Client: The target is the TrbM protein from Burkholderiaceae: MPSTRHIVAVLIASLLSIPSAMAEDNTEPCGALLCLAGAMIGHGGGGACTGYIDKYFSIISWRHGHMDLGATSANRMSFLNQCPSEDPATKQAVNDRYGTQTAL

The starting nanobody is: DVQLVESGGGLVQAGGSLRLSCAASGFTFSDYLMYWGRQAPGKGREWVSGIGWDGSFKAYAKSVKGRFTISRDNAKNTLYLQMNNLKPEDTALYYCARPDPSDPSFLYWGQGTQVTVSS

Consultant: All structures and effects discussed here come from computation, and none has been measured in an experiment.

Client: What happens with valine in place of Pro99, in the binder's CDR3?

Consultant: It is predicted to destabilize the complex severely. Pro99 rests against the target's Tyr52, and with valine no reliable binding arrangement emerges. Both are small and nonpolar, so proline's ring may matter for shaping the loop.

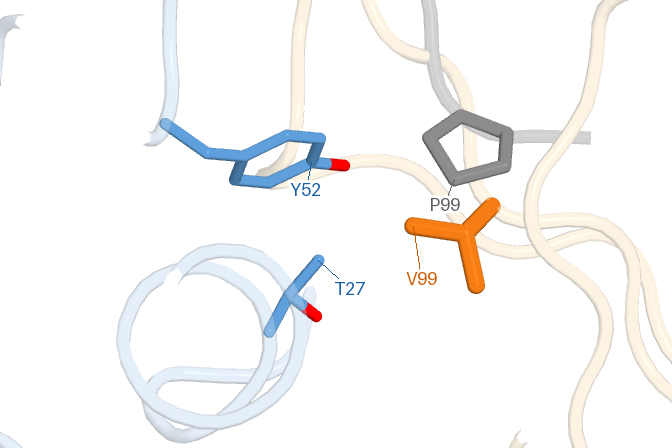
Valine (orange) in place of Pro99 (gray), with target residues Thr27 and Tyr52 (blue). Each close-up shows one of several predicted models, with close polar atoms joined by dashes; some don't hold up in repeat predictions, and the text doesn't count them.

Client: And serine in place of Trp53, in CDR2?

Consultant: That design underperforms badly in silico. Trp53 lies across the target's His43, Gly44, Gly45 and Cys49 and hydrogen-bonds to the Gly44 backbone. The serine design cannot be placed with confidence, probably because so small a side chain leaves this glycine-rich loop uncovered.

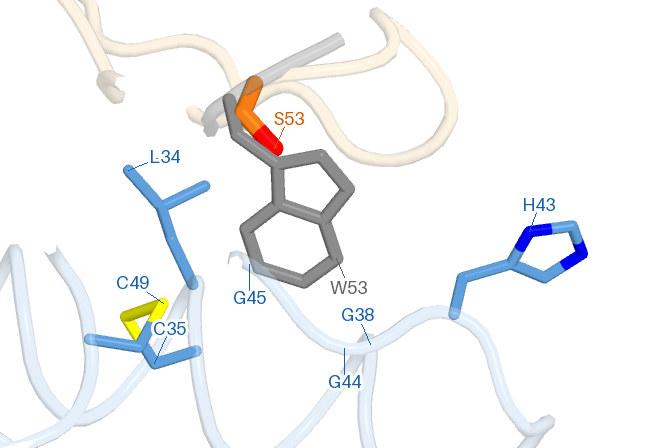
Serine in place of Trp53, with target residues His43, Gly44, Gly45 and Cys49.

Client: How about isoleucine in place of Leu33 in CDR1, with leucine in place of Ile51 and aspartate in place of Ser56 in CDR2?

Consultant: Predicted binding is essentially unchanged, so the starting design remains the current lead. Ile33 keeps the contact with the target's Gly31 and adds Leu34, Cys35 and Tyr52. Position 51 still only grazes the target's Leu34, and Asp56 brushes its His43. The added contacts bring no evident net gain.

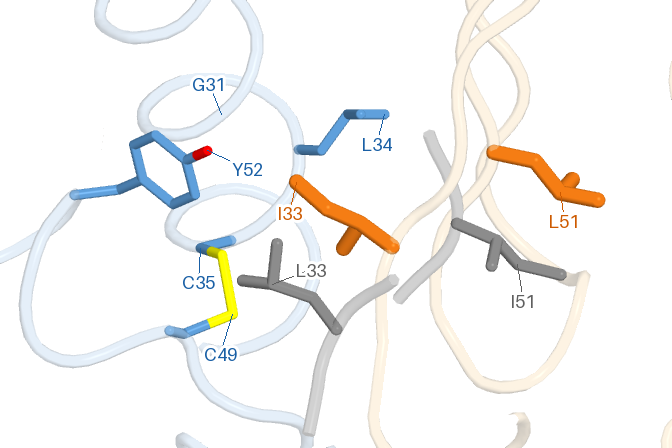
Isoleucine in place of Leu33 and leucine in place of Ile51, with target residues Gly31, Leu34, Cys35 and Tyr52.

Client: What about methionine in place of Asp31 in CDR1, plus leucine in place of Pro99 and isoleucine in place of Pro101 in CDR3?

Consultant: The modelled interface deteriorates sharply, leaving no dependable structure. Asp31 was a marginal contact, while Pro99 and Pro101 sat against the target's Tyr52 and Ala48, respectively. Losing Pro99 could suffice, given the valine result, but the other mutations may contribute.

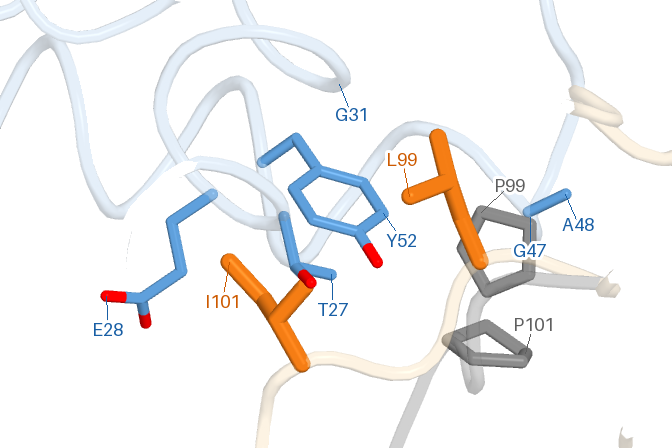
Leucine in place of Pro99 and isoleucine in place of Pro101, laid onto the earlier pose, with target residues Ala48 and Tyr52.

Client: What does glycine in place of Ser105, in CDR3, do?

Consultant: It performs about level with the current lead in silico and is not kept. Either residue only skims the target around Thr27 and Glu28. The binder shifts, its Leu33 gaining the target's Cys35 as its Tyr32 loses the target's Ala48, perhaps an even trade.

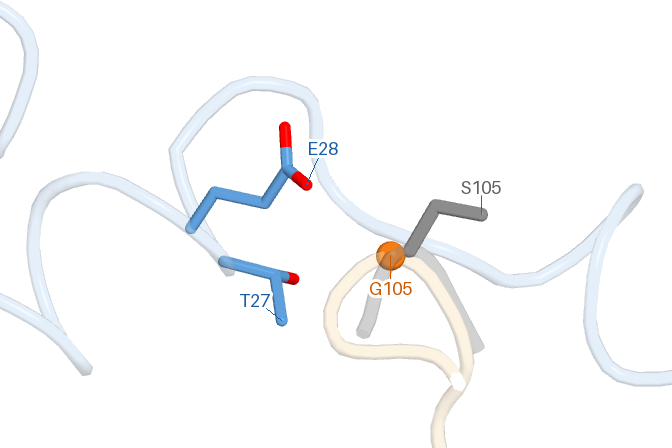
Glycine in place of Ser105, with the old binder laid onto the new pose, beside target residues Thr27 and Glu28.

Client: And lysine in place of Tyr35, in CDR1?

Consultant: This is predicted to impair binding greatly. Tyr35 hydrogen-bonds to the target's backbone at Thr27 and Gly31 and nestles against Thr27, Cys30 and Leu34. Lysine gives no trustworthy placement; a flexible, charged chain probably suits this helical surface poorly.

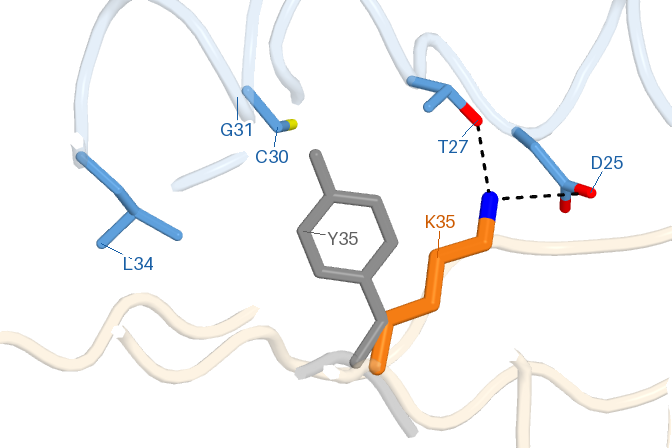
Lysine in place of Tyr35, with target residues Thr27, Cys30, Gly31 and Leu34.

Client: What about threonine in place of Tyr35?

Consultant: It too underperforms heavily in silico, with no clear binding mode. Threonine has a hydroxyl, but presumably lacks the reach for tyrosine's hydrogen bonds and, like lysine, offers no ring to lay against the helix.

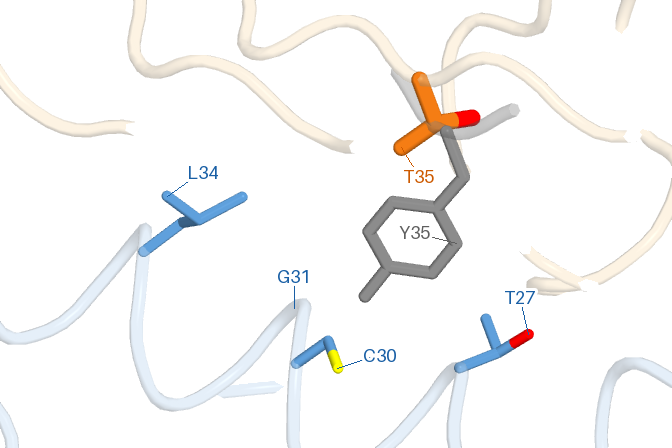
Threonine in place of Tyr35, with target residues Thr27, Cys30, Gly31 and Leu34.

Client: How does arginine in place of Phe106, in CDR3, fare?

Consultant: It is predicted to improve binding, and this design becomes the current lead. Phe106 leaned on the target's Met22, whereas Arg106 only brushes Glu24 and Thr27, so the contacts do not explain the gain. A positive charge may suit this acidic stretch of the target.

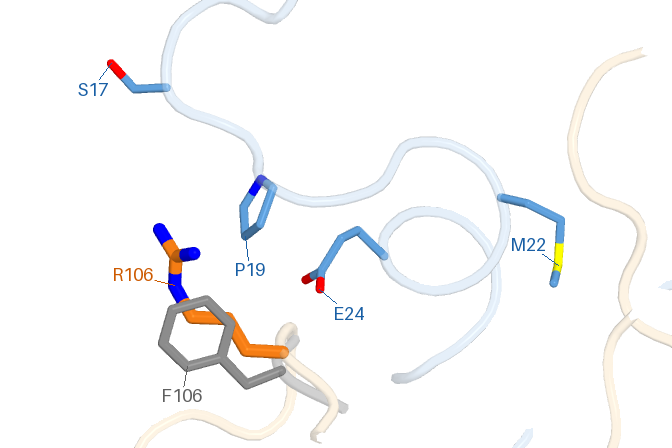
Arginine in place of Phe106, with target residues Pro19, Met22 and Glu24.

Client: With Arg106 kept, what about isoleucine in place of neighbouring Leu107?

Consultant: The modelled interface deteriorates. Leu107 touches the target's Ala23 and Thr27, but isoleucine reaches only Thr27. The binder's Leu33 gains contacts, yet its Tyr35 and Trp47 lose some, and its Pro104 gives up a backbone hydrogen bond to the target's Tyr52. Branching nearer the backbone may disturb how the loop sits.

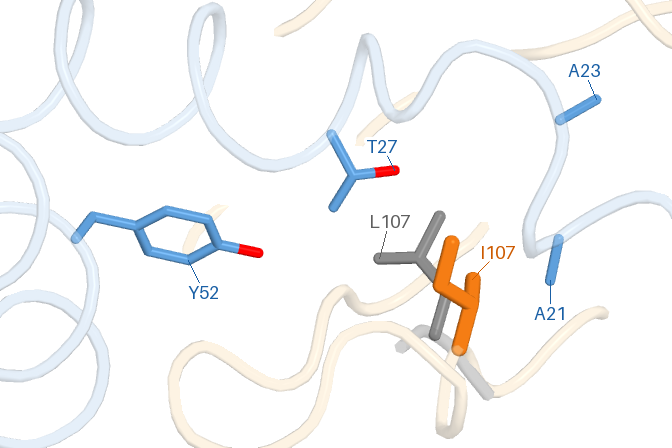
Isoleucine in place of Leu107, with target residues Ala23, Thr27 and Tyr52.

Client: Suppose the binder has serine in place of Trp53, aspartate in place of Pro99 and threonine in place of Ser105?

Consultant: That combination is predicted to destabilize the complex drastically, and no credible arrangement remains. In the current lead, Trp53 covers the target's Gly44 and Gly45, Pro99 meets its Tyr52, and Ser105 its Glu28. Serine at 53 is very damaging alone, and a charge at 99 may add to the harm.

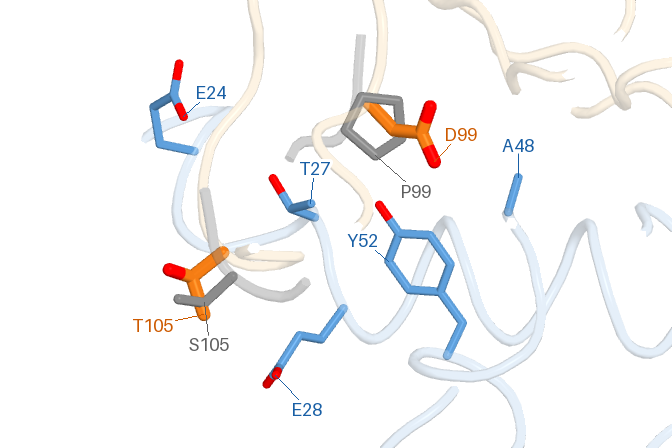
Aspartate in place of Pro99 and threonine in place of Ser105, with target residues Glu28, Ala48 and Tyr52.

Client: What about asparagine in place of Gly52, threonine in place of Lys58 and isoleucine in place of Ala59, all in CDR2?

Consultant: This design outperforms the current lead by a wide margin in silico, and all three mutations carry forward. Ala59 hardly reached the target's Leu34 and Ser85, whereas Ile59 fits against the target's Cys30, Leu33, Leu34, Ser85 and Asp87. Asn52 and Thr58 make only glancing contact, like their predecessors. Elsewhere, the binder's Leu33 picks up the target's Leu34, and Trp53 gains a hydrogen bond to the target's His43 backbone. Isoleucine filling a partly hydrophobic patch is a plausible cause, though no design isolates it.

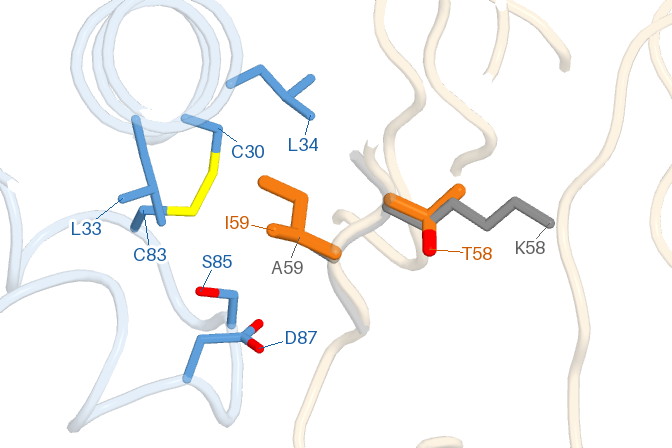
Isoleucine in place of Ala59 and threonine in place of Lys58, with target residues Cys30, Leu33, Leu34, Ser85 and Asp87.

Client: And threonine in place of Ser56, in the same loop?

Consultant: The modelled interface holds steady, and the current lead stays. Both residues rest on the target's His43, so the extra methyl group seems to add little.

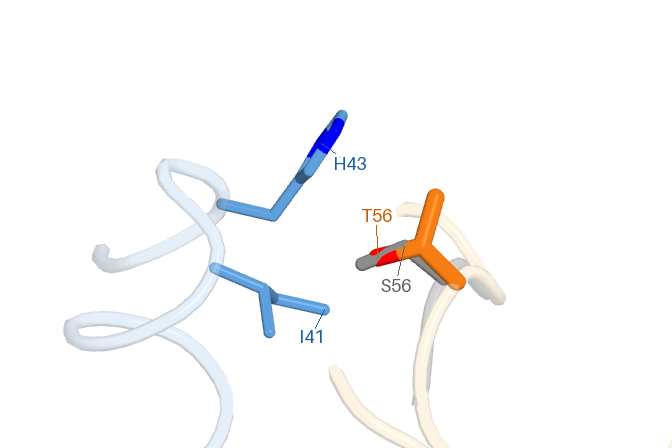
Threonine in place of Ser56, with target residues Ile41 and His43.

Client: What does tyrosine in place of Ser56 do?

Consultant: Predicted binding is again about the same, so serine stays. The ring reaches the target's Ile41 as well as His43. The binder's Asn52 gains a hydrogen bond to the His43 backbone, and its Asp100 and Tyr108 meet the target's Ala21 and Ser20. Why these additions bring no advantage is unclear.

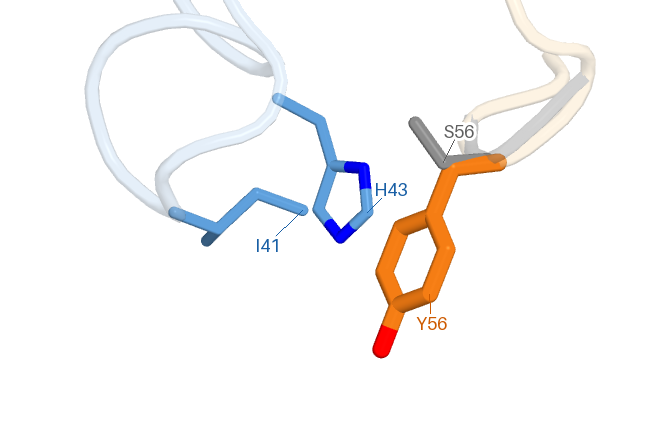
Tyrosine in place of Ser56, with the old binder laid onto the new pose, beside target residues Ile41 and His43.

Client: How does glycine in place of Ser105 behave in the current lead?

Consultant: It makes no appreciable difference in silico and is not adopted. Ser105 now forms a backbone-to-backbone hydrogen bond with the target's Glu24 and lies against Glu28, while glycine only skims Ala23, Thr27 and Glu28. Those serine contacts appear dispensable.

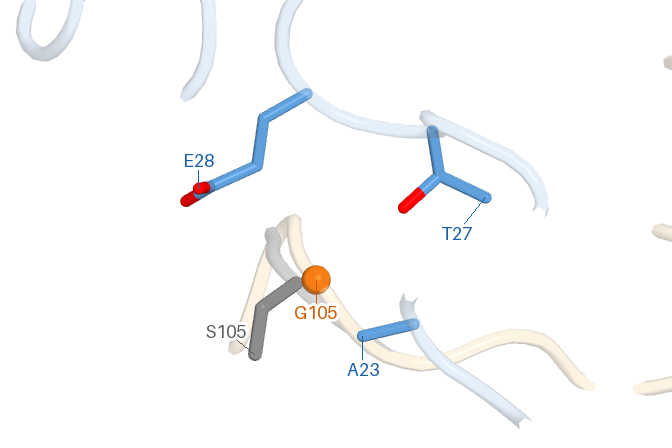
Glycine in place of Ser105, with target residues Ala23, Thr27 and Glu28.

Client: What about tryptophan in place of Phe57 in CDR2, with isoleucine in place of Ser105 and glycine in place of Arg106?

Consultant: Together they are predicted to impair binding. Trp57 keeps phenylalanine's contacts with the target's Ala37, Ile41 and Thr90 and adds Leu34. However, positions 105 and 106 lose their hold on the target's Glu24, Glu28 and Met22, the last of which Arg106 touches in the current lead. Among other shifts, the binder's Asp31 loses its backbone hydrogen bond with the target's Gly47. Removing arginine may be the main cost, but the effects cannot be separated.

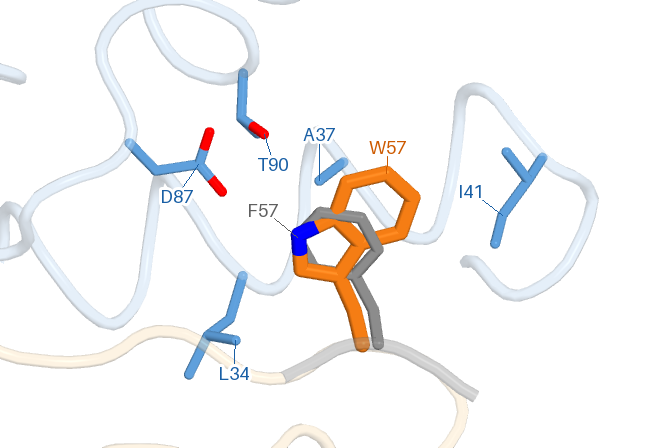
Tryptophan in place of Phe57, with target residues Leu34, Ala37, Ile41 and Thr90.

Client: And a binder with asparagine in place of Ile51, aspartate in place of Ser105 and tryptophan in place of Leu107?

Consultant: The modelled interface deteriorates greatly. Position 51 still scarcely meets the target, though a polar residue there might unsettle the nanobody's core. Asp105 trades the backbone hydrogen bond with the target's Glu24 for one to Ser20 and brings its negative charge near Glu28, which probably repels it. Trp107 adds contact with Glu24, but the binder's Tyr35 and Asp31 lose hydrogen bonds to the target's Thr27 and Gly47. No single mutation can be blamed.

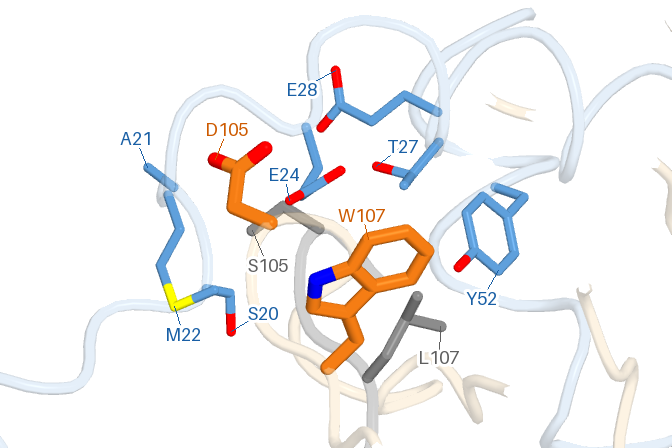
Aspartate in place of Ser105 and tryptophan in place of Leu107, with target residues Ser20, Glu24, Thr27 and Glu28.

Client: How about phenylalanine in place of Tyr35, aspartate in place of Ser56 and valine in place of Thr58?

Consultant: This design is predicted to destabilize the complex. Phe35 stays against the target's Thr27 and Cys30 but loses Leu34 and, lacking a hydroxyl, the hydrogen bonds to the helix backbone. Asp56 hydrogen-bonds to the target's His43 while Trp53 loses its own bond there, and Val58 makes no lasting contact. The missing hydroxyl is a likely, though unisolated, cause.

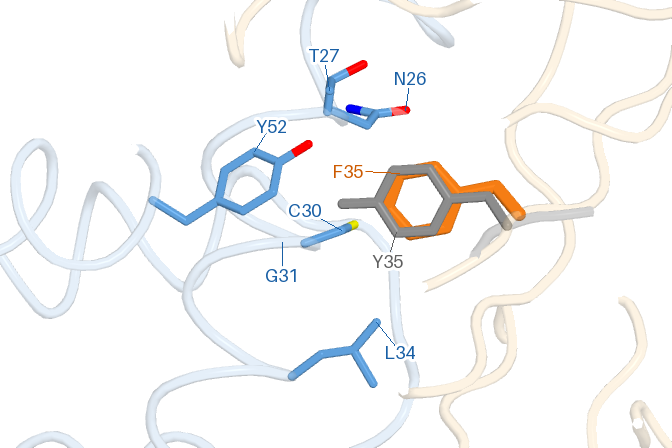
Phenylalanine in place of Tyr35, with target residues Thr27, Cys30, Gly31 and Leu34.

Client: Which design comes out best overall?

Consultant: The one with asparagine in place of Gly52, threonine in place of Lys58, isoleucine in place of Ala59 and arginine in place of Phe106. It far outperforms the starting design in silico, and its interface is predicted with confidence.

Its sequence is: DVQLVESGGGLVQAGGSLRLSCAASGFTFSDYLMYWGRQAPGKGREWVSGINWDGSFTIYAKSVKGRFTISRDNAKNTLYLQMNNLKPEDTALYYCARPDPSDPSRLYWGQGTQVTVSS

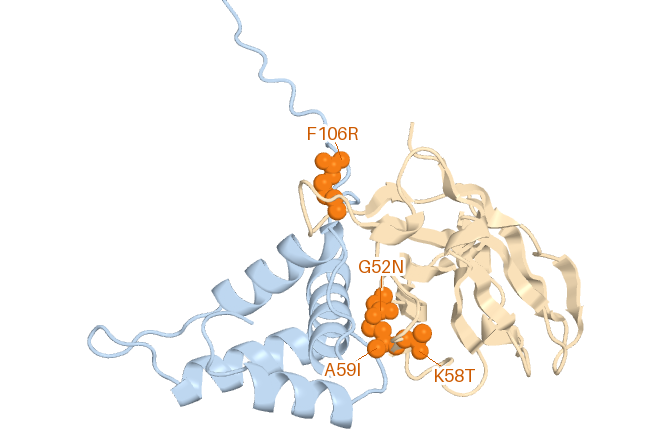
The final complex, with the target pale blue, the binder pale orange and the side chains that differ from the start as orange spheres.

Client: So what does this target want from a binder?

Consultant: The predictions favor tyrosine at binder position 35, offering both ring and hydroxyl to the target's helix, tryptophan at 53 over the glycine-rich loop, and proline at 99 against the target's Tyr52. They also favor arginine at 106 and a larger hydrophobic residue at 59, seen only as isoleucine alongside Asn52 and Thr58. Phe57 and the framework's Trp47 supply further packing, while Tyr60, Lys62 and Lys65 engage the target's acidic Glu86 and Asp87 region, although no design varies those framework residues.

Position 56 tolerates several side chains, and 105 accepts glycine, without predicted benefit. The predictions argue against replacing Tyr35 or Pro99, shrinking Trp53, putting isoleucine in place of Leu107 and, more tentatively, bringing a negative charge near the target's Glu28.